The target is a bacterial thioesterase superfamily protein.

Target sequence: MTDLPDVSAMNEFQRGTLADTLGISFTEVSLDRVVATMPVERKVHQPFGLLHGGASVVLAESLASVAGWANVMHNNQLVVGVEINANHLRSIRSGVVTGVATPLHRGRRTQVWEVRISDEQDRLICVSRCTVAVVDAEA

Starting binder: SDAEDKAVDEIADRFFKAFKSKKFTPEEQKEVKKRAREFRRKYKATDVEVRAFIFRYNLYLMRN

In silico complex, binder last:
């Protein structure tokens, strides 16, 4: 906790990358919980005007990646995505969704994160599991 | 080039502001900018790679 970067630093780190492009903004980063929001607007709509399931997956992957990294950064390690799955449970057209990553498994080489994405009324939009592999950073 | 150095410095300045829990001294800021410019030139680094470098170095300074 004391060694984790400020949330504002994490958001600046994402600037110019996919997460930033979709408007993903981190609001909490800790060892056991990472939270981010994503506005639901035209750039994340599928053709019928609903939140694209793939955009929800980007949010989930982003959350799991930051959560995994937060747990291994002290060892000069990184994480890379291995597998992600998602169940899309509710359609929405607008507002802001909030994703919360919590750990299911934190091993030496492999971590699994559960991500729950909810609307502004706390109704479940998507549930996801993301597996990341722990890799050493370059010297 | 002067333009490349300016771009690196701007990235660094945004990160100094974003790391709110640590106030970087002028000496630290100068060192971060110097090392980031050298990294950019040595590896022909992209803006994304420069941001990652500065993020990691600021994190190192925050922890030490």
């Amino acid at each position: 906790m004391t060694d984790l970067p400020d949330v504002s630093a994490m958001n600046e780190f994402q600037r110019g990358t996919l997460a930033d492009t979709l408007g993903i903004s981190f609001t909490e980063v800790s060892l056991d919980r990472v939270v981010a929001t994503m506005p639901v607007e035209r750039k994340v709509h599928q053709p019928f005007g609903l939140l694209h399931g793939g955009a929800s997956v980007v949010l989930a992957e982003s959350l799991a990646s930051v959560a995994g990294w937060a747990n291994v950064m002290h060892n000069n390690q990184l994480v890379v995505g291995v597998e992600i799955n998602a169940n899309h449970l509710r359609s929405i057209r607008s507002g802001v969704v909030t994703g919360v990553a919590t750990p299911l498994h934190r091993g030496r080489r492999t971590q699994v994160w559960e991500v729950r994405i909810s609307d502004e009324q706390d109704r479940l939009i998507c549930v996801s599991r993301c597996t990341v592999a722990v890799v050493d950073a370059e010297a | 080039s002067d333009a490349e150095d300016k771009a690196v410095d701007e990235i660094a300045d945004r990160f100094f502001k974003a790391f709110k829990s640590k106030k970087f001294t002028p000496e630290e800021q100068k060192e971060v900018k110097k090392r980031a410019r050298e990294f950019r030139r040595k590896y022909k680094a992209t803006d994304v790679e420069v941001r990652a470098f500065i993020f990691r170095y600021n994190l190192y300074l925050m922890r030490n």

All structures, and all verdicts on whether binding rises, falls or holds, are computed rather than measured.

The first design puts asparagine in place of the binder's Arg63, which ends helix 3 and only grazes target Met73 and His74. Introduced into the starting binder, the mutation improves predicted affinity. Asn63 rests against target Thr2 and hydrogen-bonds to the backbone of target Asp3, so a short amide seems to suit the target's N-terminus. This design becomes the template for further mutations.

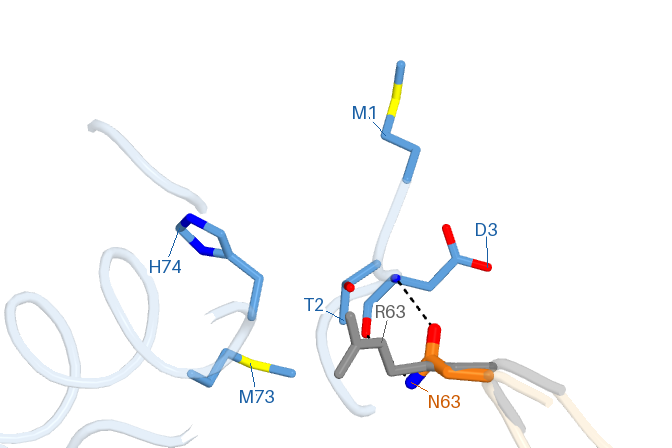
Asparagine (orange) in place of Arg63 (gray), with target Met1, Thr2, Asp3, Met73 and His74 in blue. These views use one predicted model apiece and draw its polar contacts as dashes; the text counts only contacts that most of the models share.

Valine goes in place of Phe55, a helix 3 residue lying against target Pro5, Ala9, Met10, Phe13 and Trp69. With valine, the binder is expected to bind far less tightly. No reliable pose emerges, probably because valine is too small to span this hydrophobic patch.

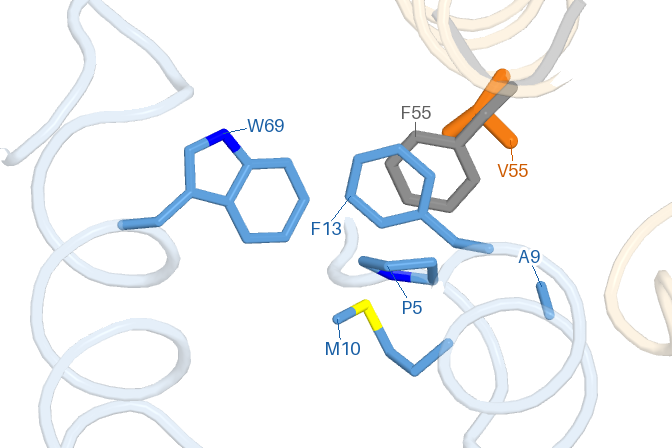
Valine in place of Phe55, overlaid on the template's pose, with target Pro5, Ala9, Met10, Phe13 and Trp69.

The next design has leucine in place of Phe15 in helix 1 and phenylalanine in place of Arg56 in helix 3. Phe15 touches target Glu12 and Phe13, while Arg56 has no lasting contact. If both mutations go ahead, the template is predicted to be outperformed. Leu15 keeps only target Glu12, but Phe56 meets target Phe13 and Trp69. Binder Val48 also gains target Gly16, and binder Arg51 gains target Phe13. Broader aromatic packing may explain the gain, though neither mutation is tested alone. Both are carried into the new template.

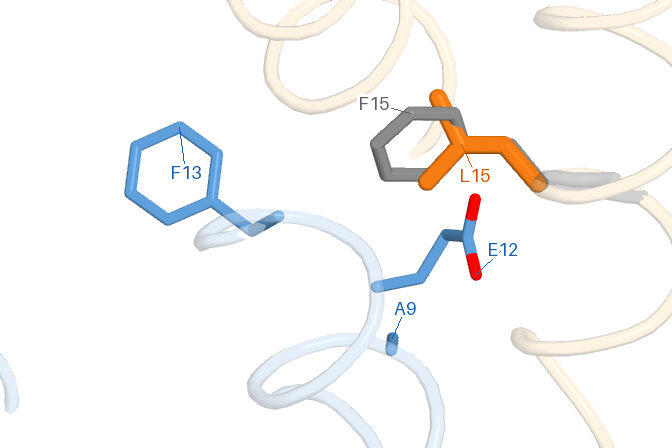
Leucine in place of Phe15, with target Ala9, Glu12 and Phe13.

Consider arginine in place of Phe55, the binder's ring on the patch around target Phe13 and Trp69. It badly hurts predicted binding. The complex cannot be modelled with confidence, plausibly because burying a charge there is costly.

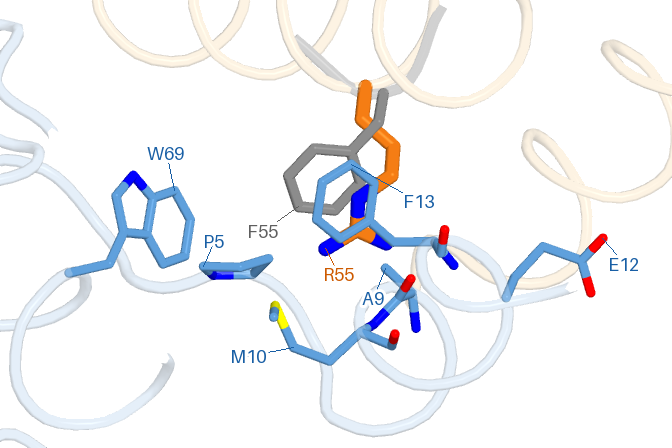
Arginine in place of Phe55, overlaid on the template's pose, with target Met10, Phe13 and Trp69.

Methionine goes in place of Ala18, a helix 1 residue that sits against target Ser8, Ala9 and Glu12 and hydrogen-bonds through its backbone to the first two. The mutation severely compromises predicted affinity. Met18 keeps these contacts, but binder Val48 loses target Gly16, and binder Asn63 loses target Thr2 and Asp3. Extra bulk at this close approach may unseat distant parts of the binder.

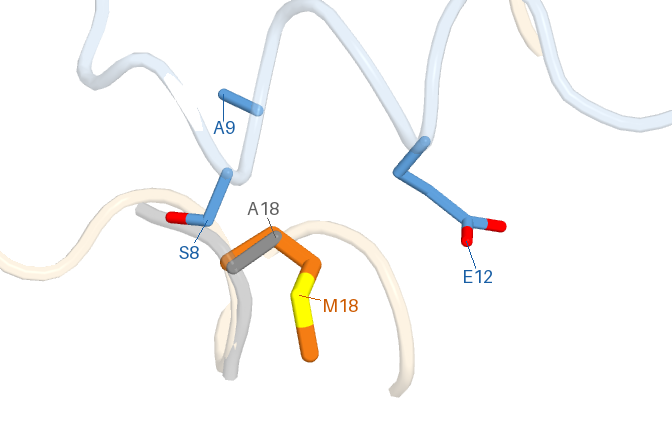
Methionine in place of Ala18, with target Ser8, Ala9 and Glu12.

Threonine in place of Ala18 alters the same contact with target Ser8, Ala9 and Glu12. With it, the binder is expected to bind less tightly. The pose changes, and Thr18 instead forms a backbone-to-backbone hydrogen bond with target Asp6. A branched side chain may not fit where alanine does.

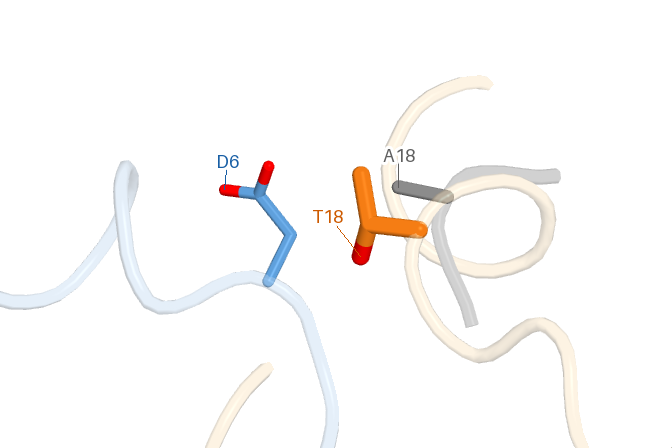
Threonine in place of Ala18, with the template overlaid on the new pose beside target Asp6.

Another design pairs serine in place of Thr25, a loop residue with no stable target contact, with lysine in place of Met62, which leans on target Asp3 from helix 3. If these go ahead, the template should be roughly matched in predicted binding. Ser25 stays unengaged, Lys62 merely brushes target Met1, and binder Asn63 loses its hydrogen bond to target Asp3. These edge contacts appear dispensable, and the template stays unchanged.

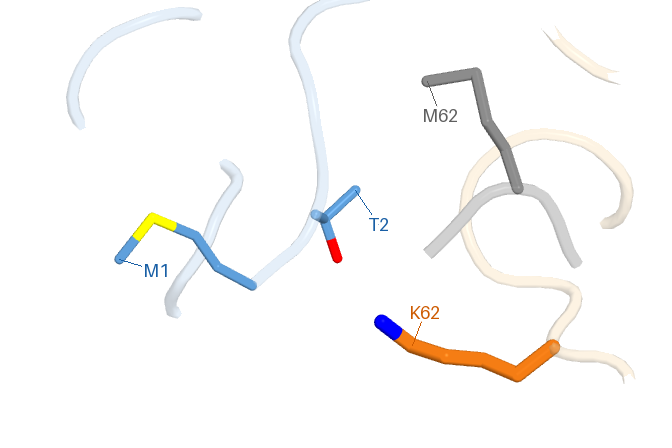
Lysine in place of Met62, with the template overlaid on the new pose beside target Met1 and Thr2.

Take tyrosine in place of Met62, again at the contact with target Asp3. It greatly weakens predicted binding. Tyr62 keeps that contact, while binder Arg51 gains a hydrogen bond to the backbone of target Phe13 and binder Val48 loses target Gly16. These small changes do not explain so large a drop.

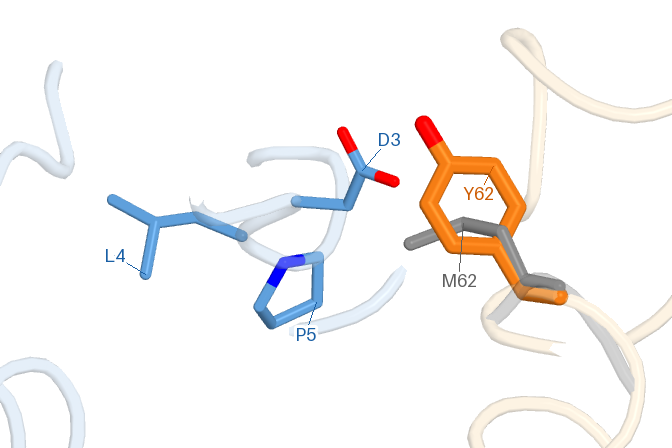
Tyrosine in place of Met62, with target Asp3, Leu4 and Pro5.

In the loop after helix 1, methionine goes in place of Phe19, which touches target Ala9, and tyrosine in place of Lys20, whose backbone hydrogen-bonds to target Asp6. Together they give a much lower computed affinity. Both contacts survive and Tyr20 adds packing against target Asp6, but binder Met62 loses target Asp3. The contacts offer no clear cause, and neither mutation can be singled out.

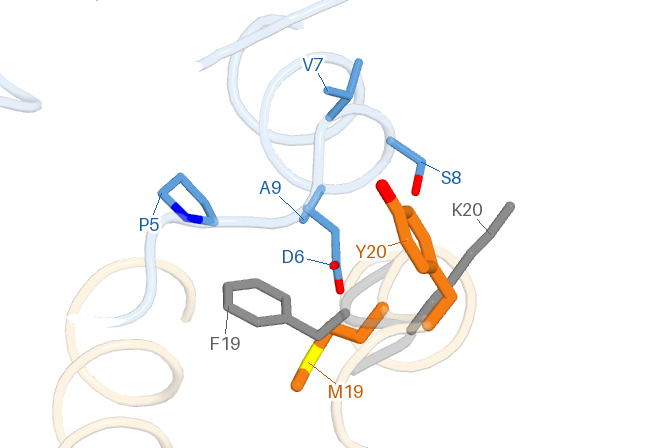
Methionine in place of Phe19 and tyrosine in place of Lys20, with target Pro5 through Ala9.

Tyrosine goes in place of Arg51, a helix 3 residue that lies against target Phe13 and Arg15 and hydrogen-bonds to the latter's backbone despite their like charges. With tyrosine, the binder is expected to bind far less tightly. Tyr51 touches target Ala9 and Phe13 and bonds to the former's backbone. The pose shifts, adding contacts elsewhere but breaking the salt bridge from binder Arg14 to target Glu12. Arginine's flexible reach may help hold the original alignment.

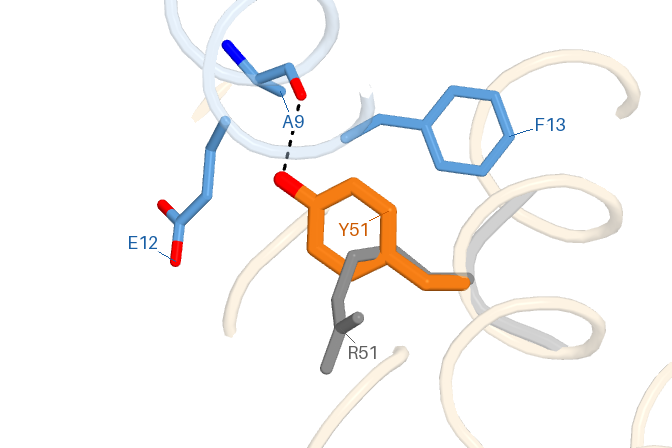
Tyrosine in place of Arg51, with the template overlaid on the new pose beside target Ala9, Glu12 and Phe13.

Tyrosine in place of Phe19 adds a hydroxyl to the ring touching target Ala9. If it goes ahead, the template is predicted to remain much the better binder. No dependable pose is found, suggesting that the site lacks room or a partner for the hydroxyl.

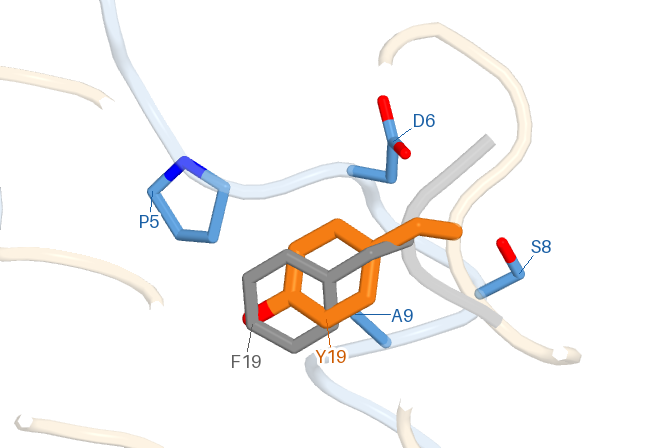
Tyrosine in place of Phe19, with target Pro5, Asp6, Ser8 and Ala9.

Now consider tryptophan in place of both Arg51, which contacts target Phe13 and Arg15, and Met62, which contacts target Asp3. The pair sharply reduces predicted binding. The binder has no convincing placement, and either bulky ring could be responsible.

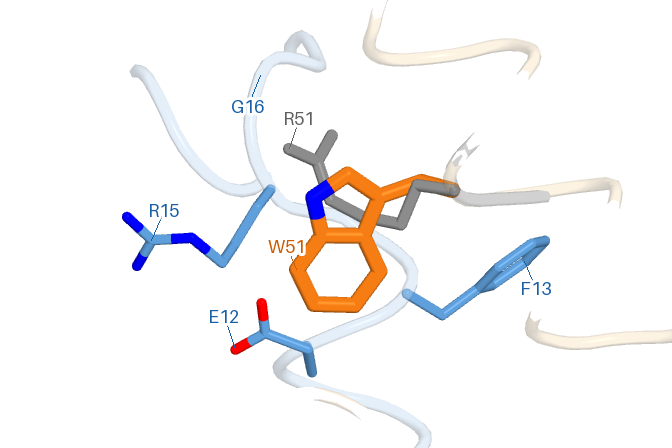
Tryptophan in place of Arg51, overlaid on the template's pose, with target Glu12, Phe13, Arg15 and Gly16.

Asparagine in place of Phe19 exchanges the ring beside target Ala9 for a small amide. Introduced into the template, it gives a far poorer modelled affinity. Asn19 hardly reaches target Asp6 and Ala9, binder Ala18 loses its backbone bond to target Ala9, and binder Val48 leaves target Gly16. Phenylalanine's particular size and nonpolar character may brace this loop.

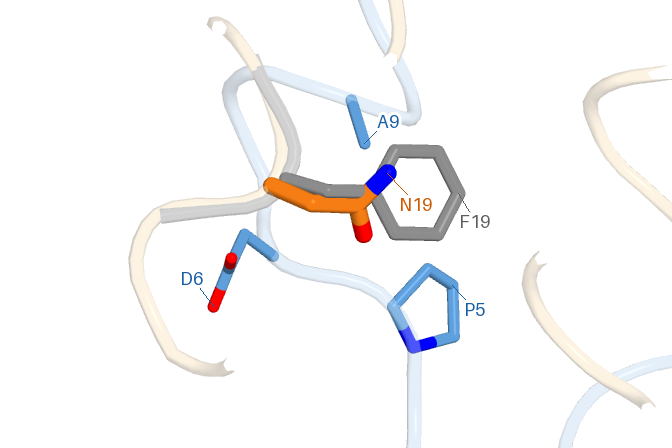
Asparagine in place of Phe19, with target Pro5, Asp6 and Ala9.

In helix 3, lysine goes in place of Phe55, on the target's hydrophobic patch, and proline in place of Leu59, which touches target Pro5, Trp69 and Met73. With both, the binder is expected to bind much less tightly. No trustworthy pose results. Lysine may bury a charge and proline may distort the helix, but their effects cannot be separated.

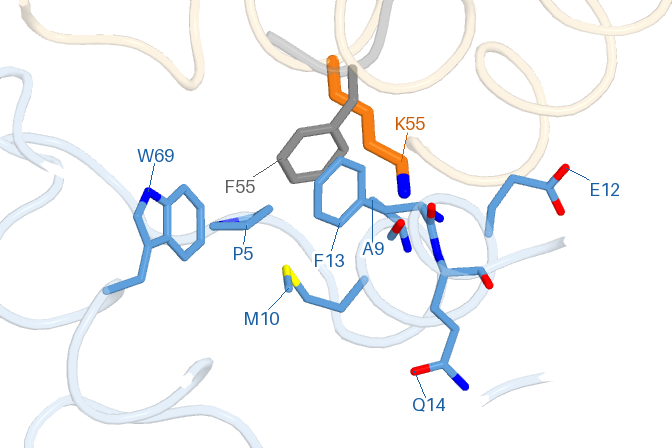
Lysine in place of Phe55, overlaid on the template's pose, with target Pro5, Met10, Phe13 and Trp69.

Arginine in place of Asn63 restores the starting residue where asparagine engages target Thr2 and Asp3. If it goes ahead, the template is predicted to be about equalled. Arg63 again only skims target Met73 and His74, so asparagine's earlier advantage seems to fade once Leu15 and Phe56 are in the binder. The template keeps Asn63.

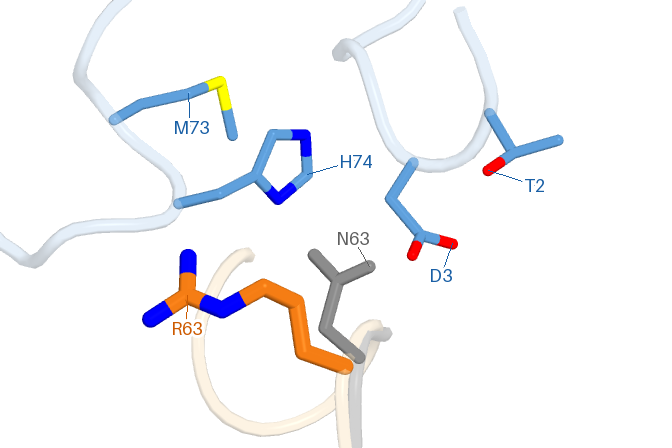
Arginine in place of Asn63, with target Thr2, Asp3, Met73 and His74.

Take methionine in place of Ala18, beside target Ser8, Ala9 and Glu12, together with glutamine in place of Ser21, a loop residue that hydrogen-bonds to target Asp6 through both backbone and side chain. The combination severely hurts predicted binding. Met18 loses the backbone bond to target Ala9, and binder Val48 loses target Gly16. Gln21 trades the side-chain bond to target Asp6 for packing, and bonds to the backbone of target Leu4. Met18 alone causes a large drop, so glutamine's share is unclear.

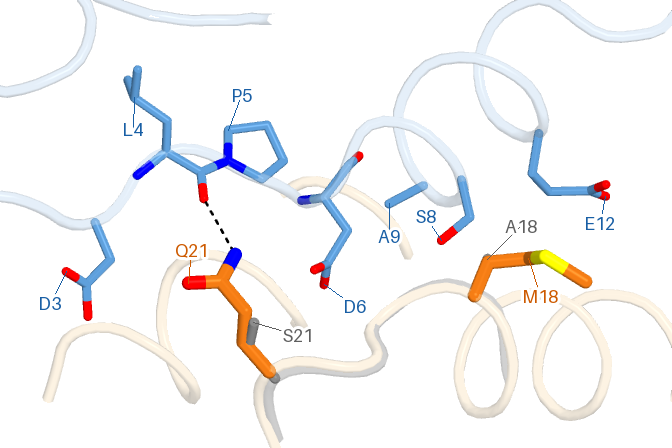
Methionine in place of Ala18 and glutamine in place of Ser21, with target Leu4, Asp6, Ser8, Ala9 and Glu12.

Histidine goes in place of Asn63, the binder's contact with target Thr2 and Asp3. The mutation leaves predicted affinity essentially conserved. His63 keeps the hydrogen bond to the backbone of target Asp3 and rests against that residue, consistent with a tolerant position. It is not carried forward.

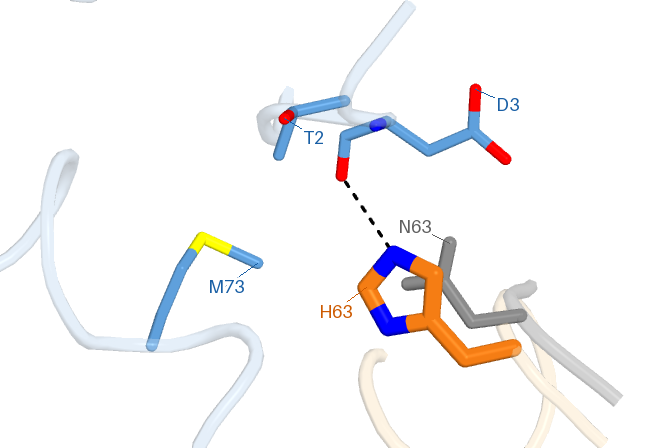
Histidine in place of Asn63, with target Thr2, Asp3 and Met73.

Phenylalanine goes in place of Ala52, a helix 3 residue that scarcely reaches target Phe13. With it, the binder is expected to bind less tightly. Phe52 does pack against target Phe13, so the contacts leave the loss unexplained, though crowding is possible.

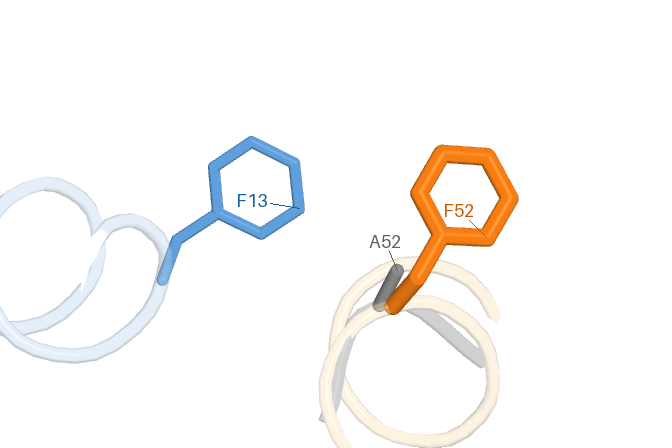
Phenylalanine in place of Ala52, with target Phe13.

Arginine goes in place of Lys20, the loop residue whose backbone bonds to target Asp6. If it goes ahead, the template is expected to be roughly matched. The bond persists, presumably because it needs no particular side chain, although binder Val48 loses target Gly16. The template keeps lysine.

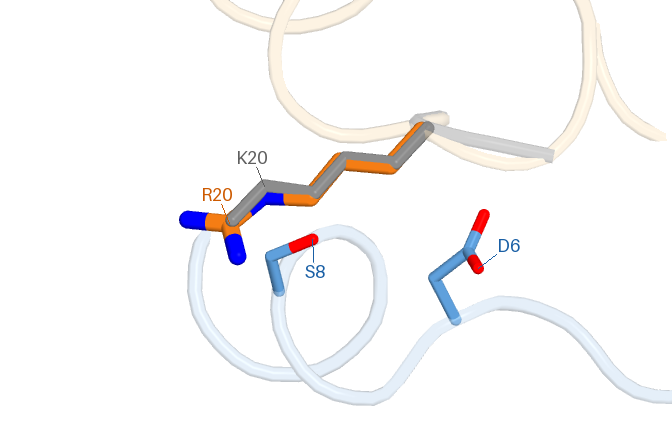
Arginine in place of Lys20, with target Asp6 and Ser8.

The best design overall has leucine in place of Phe15, phenylalanine in place of Arg56 and asparagine in place of Arg63. It is predicted to bind far better than the starting binder, with a confidently modelled interface.

Final binder: SDAEDKAVDEIADRLFKAFKSKKFTPEEQKEVKKRAREFRRKYKATDVEVRAFIFFYNLYLMNN

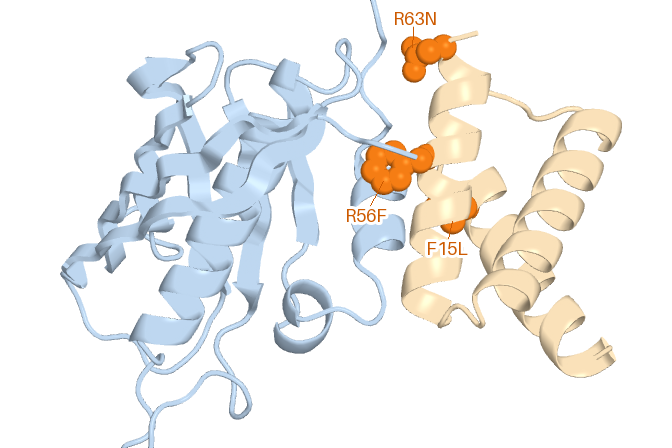
The final complex, with the target pale blue, the binder pale orange and the mutated side chains Leu15, Phe56 and Asn63 as orange spheres.

The predictions favor a binder that covers the target's hydrophobic patch of Pro5, Ala9, Met10, Phe13 and Trp69 with large nonpolar side chains. Binder Phe55 is central, flanked by Leu59 and Phe56, the last favored as part of a pair with Leu15. Around this core, they favor a small alanine at 18, phenylalanine at 19 and arginine at 51. The best design also retains hydrogen bonds from binder Lys20 and Ser21 to target Asp6, and the salt bridge from binder Arg14 to target Glu12.

The binder's edges allow more choice: position 63 accepts asparagine, histidine or arginine, position 20 accepts lysine or arginine, and position 62 accepts methionine or, alongside Ser25, lysine. The predictions argue against a small or charged residue at 55, anything larger at 18, polar replacements at 19, and aromatic rings at 51, 52 or 62, even where a new ring keeps or adds contact with the target.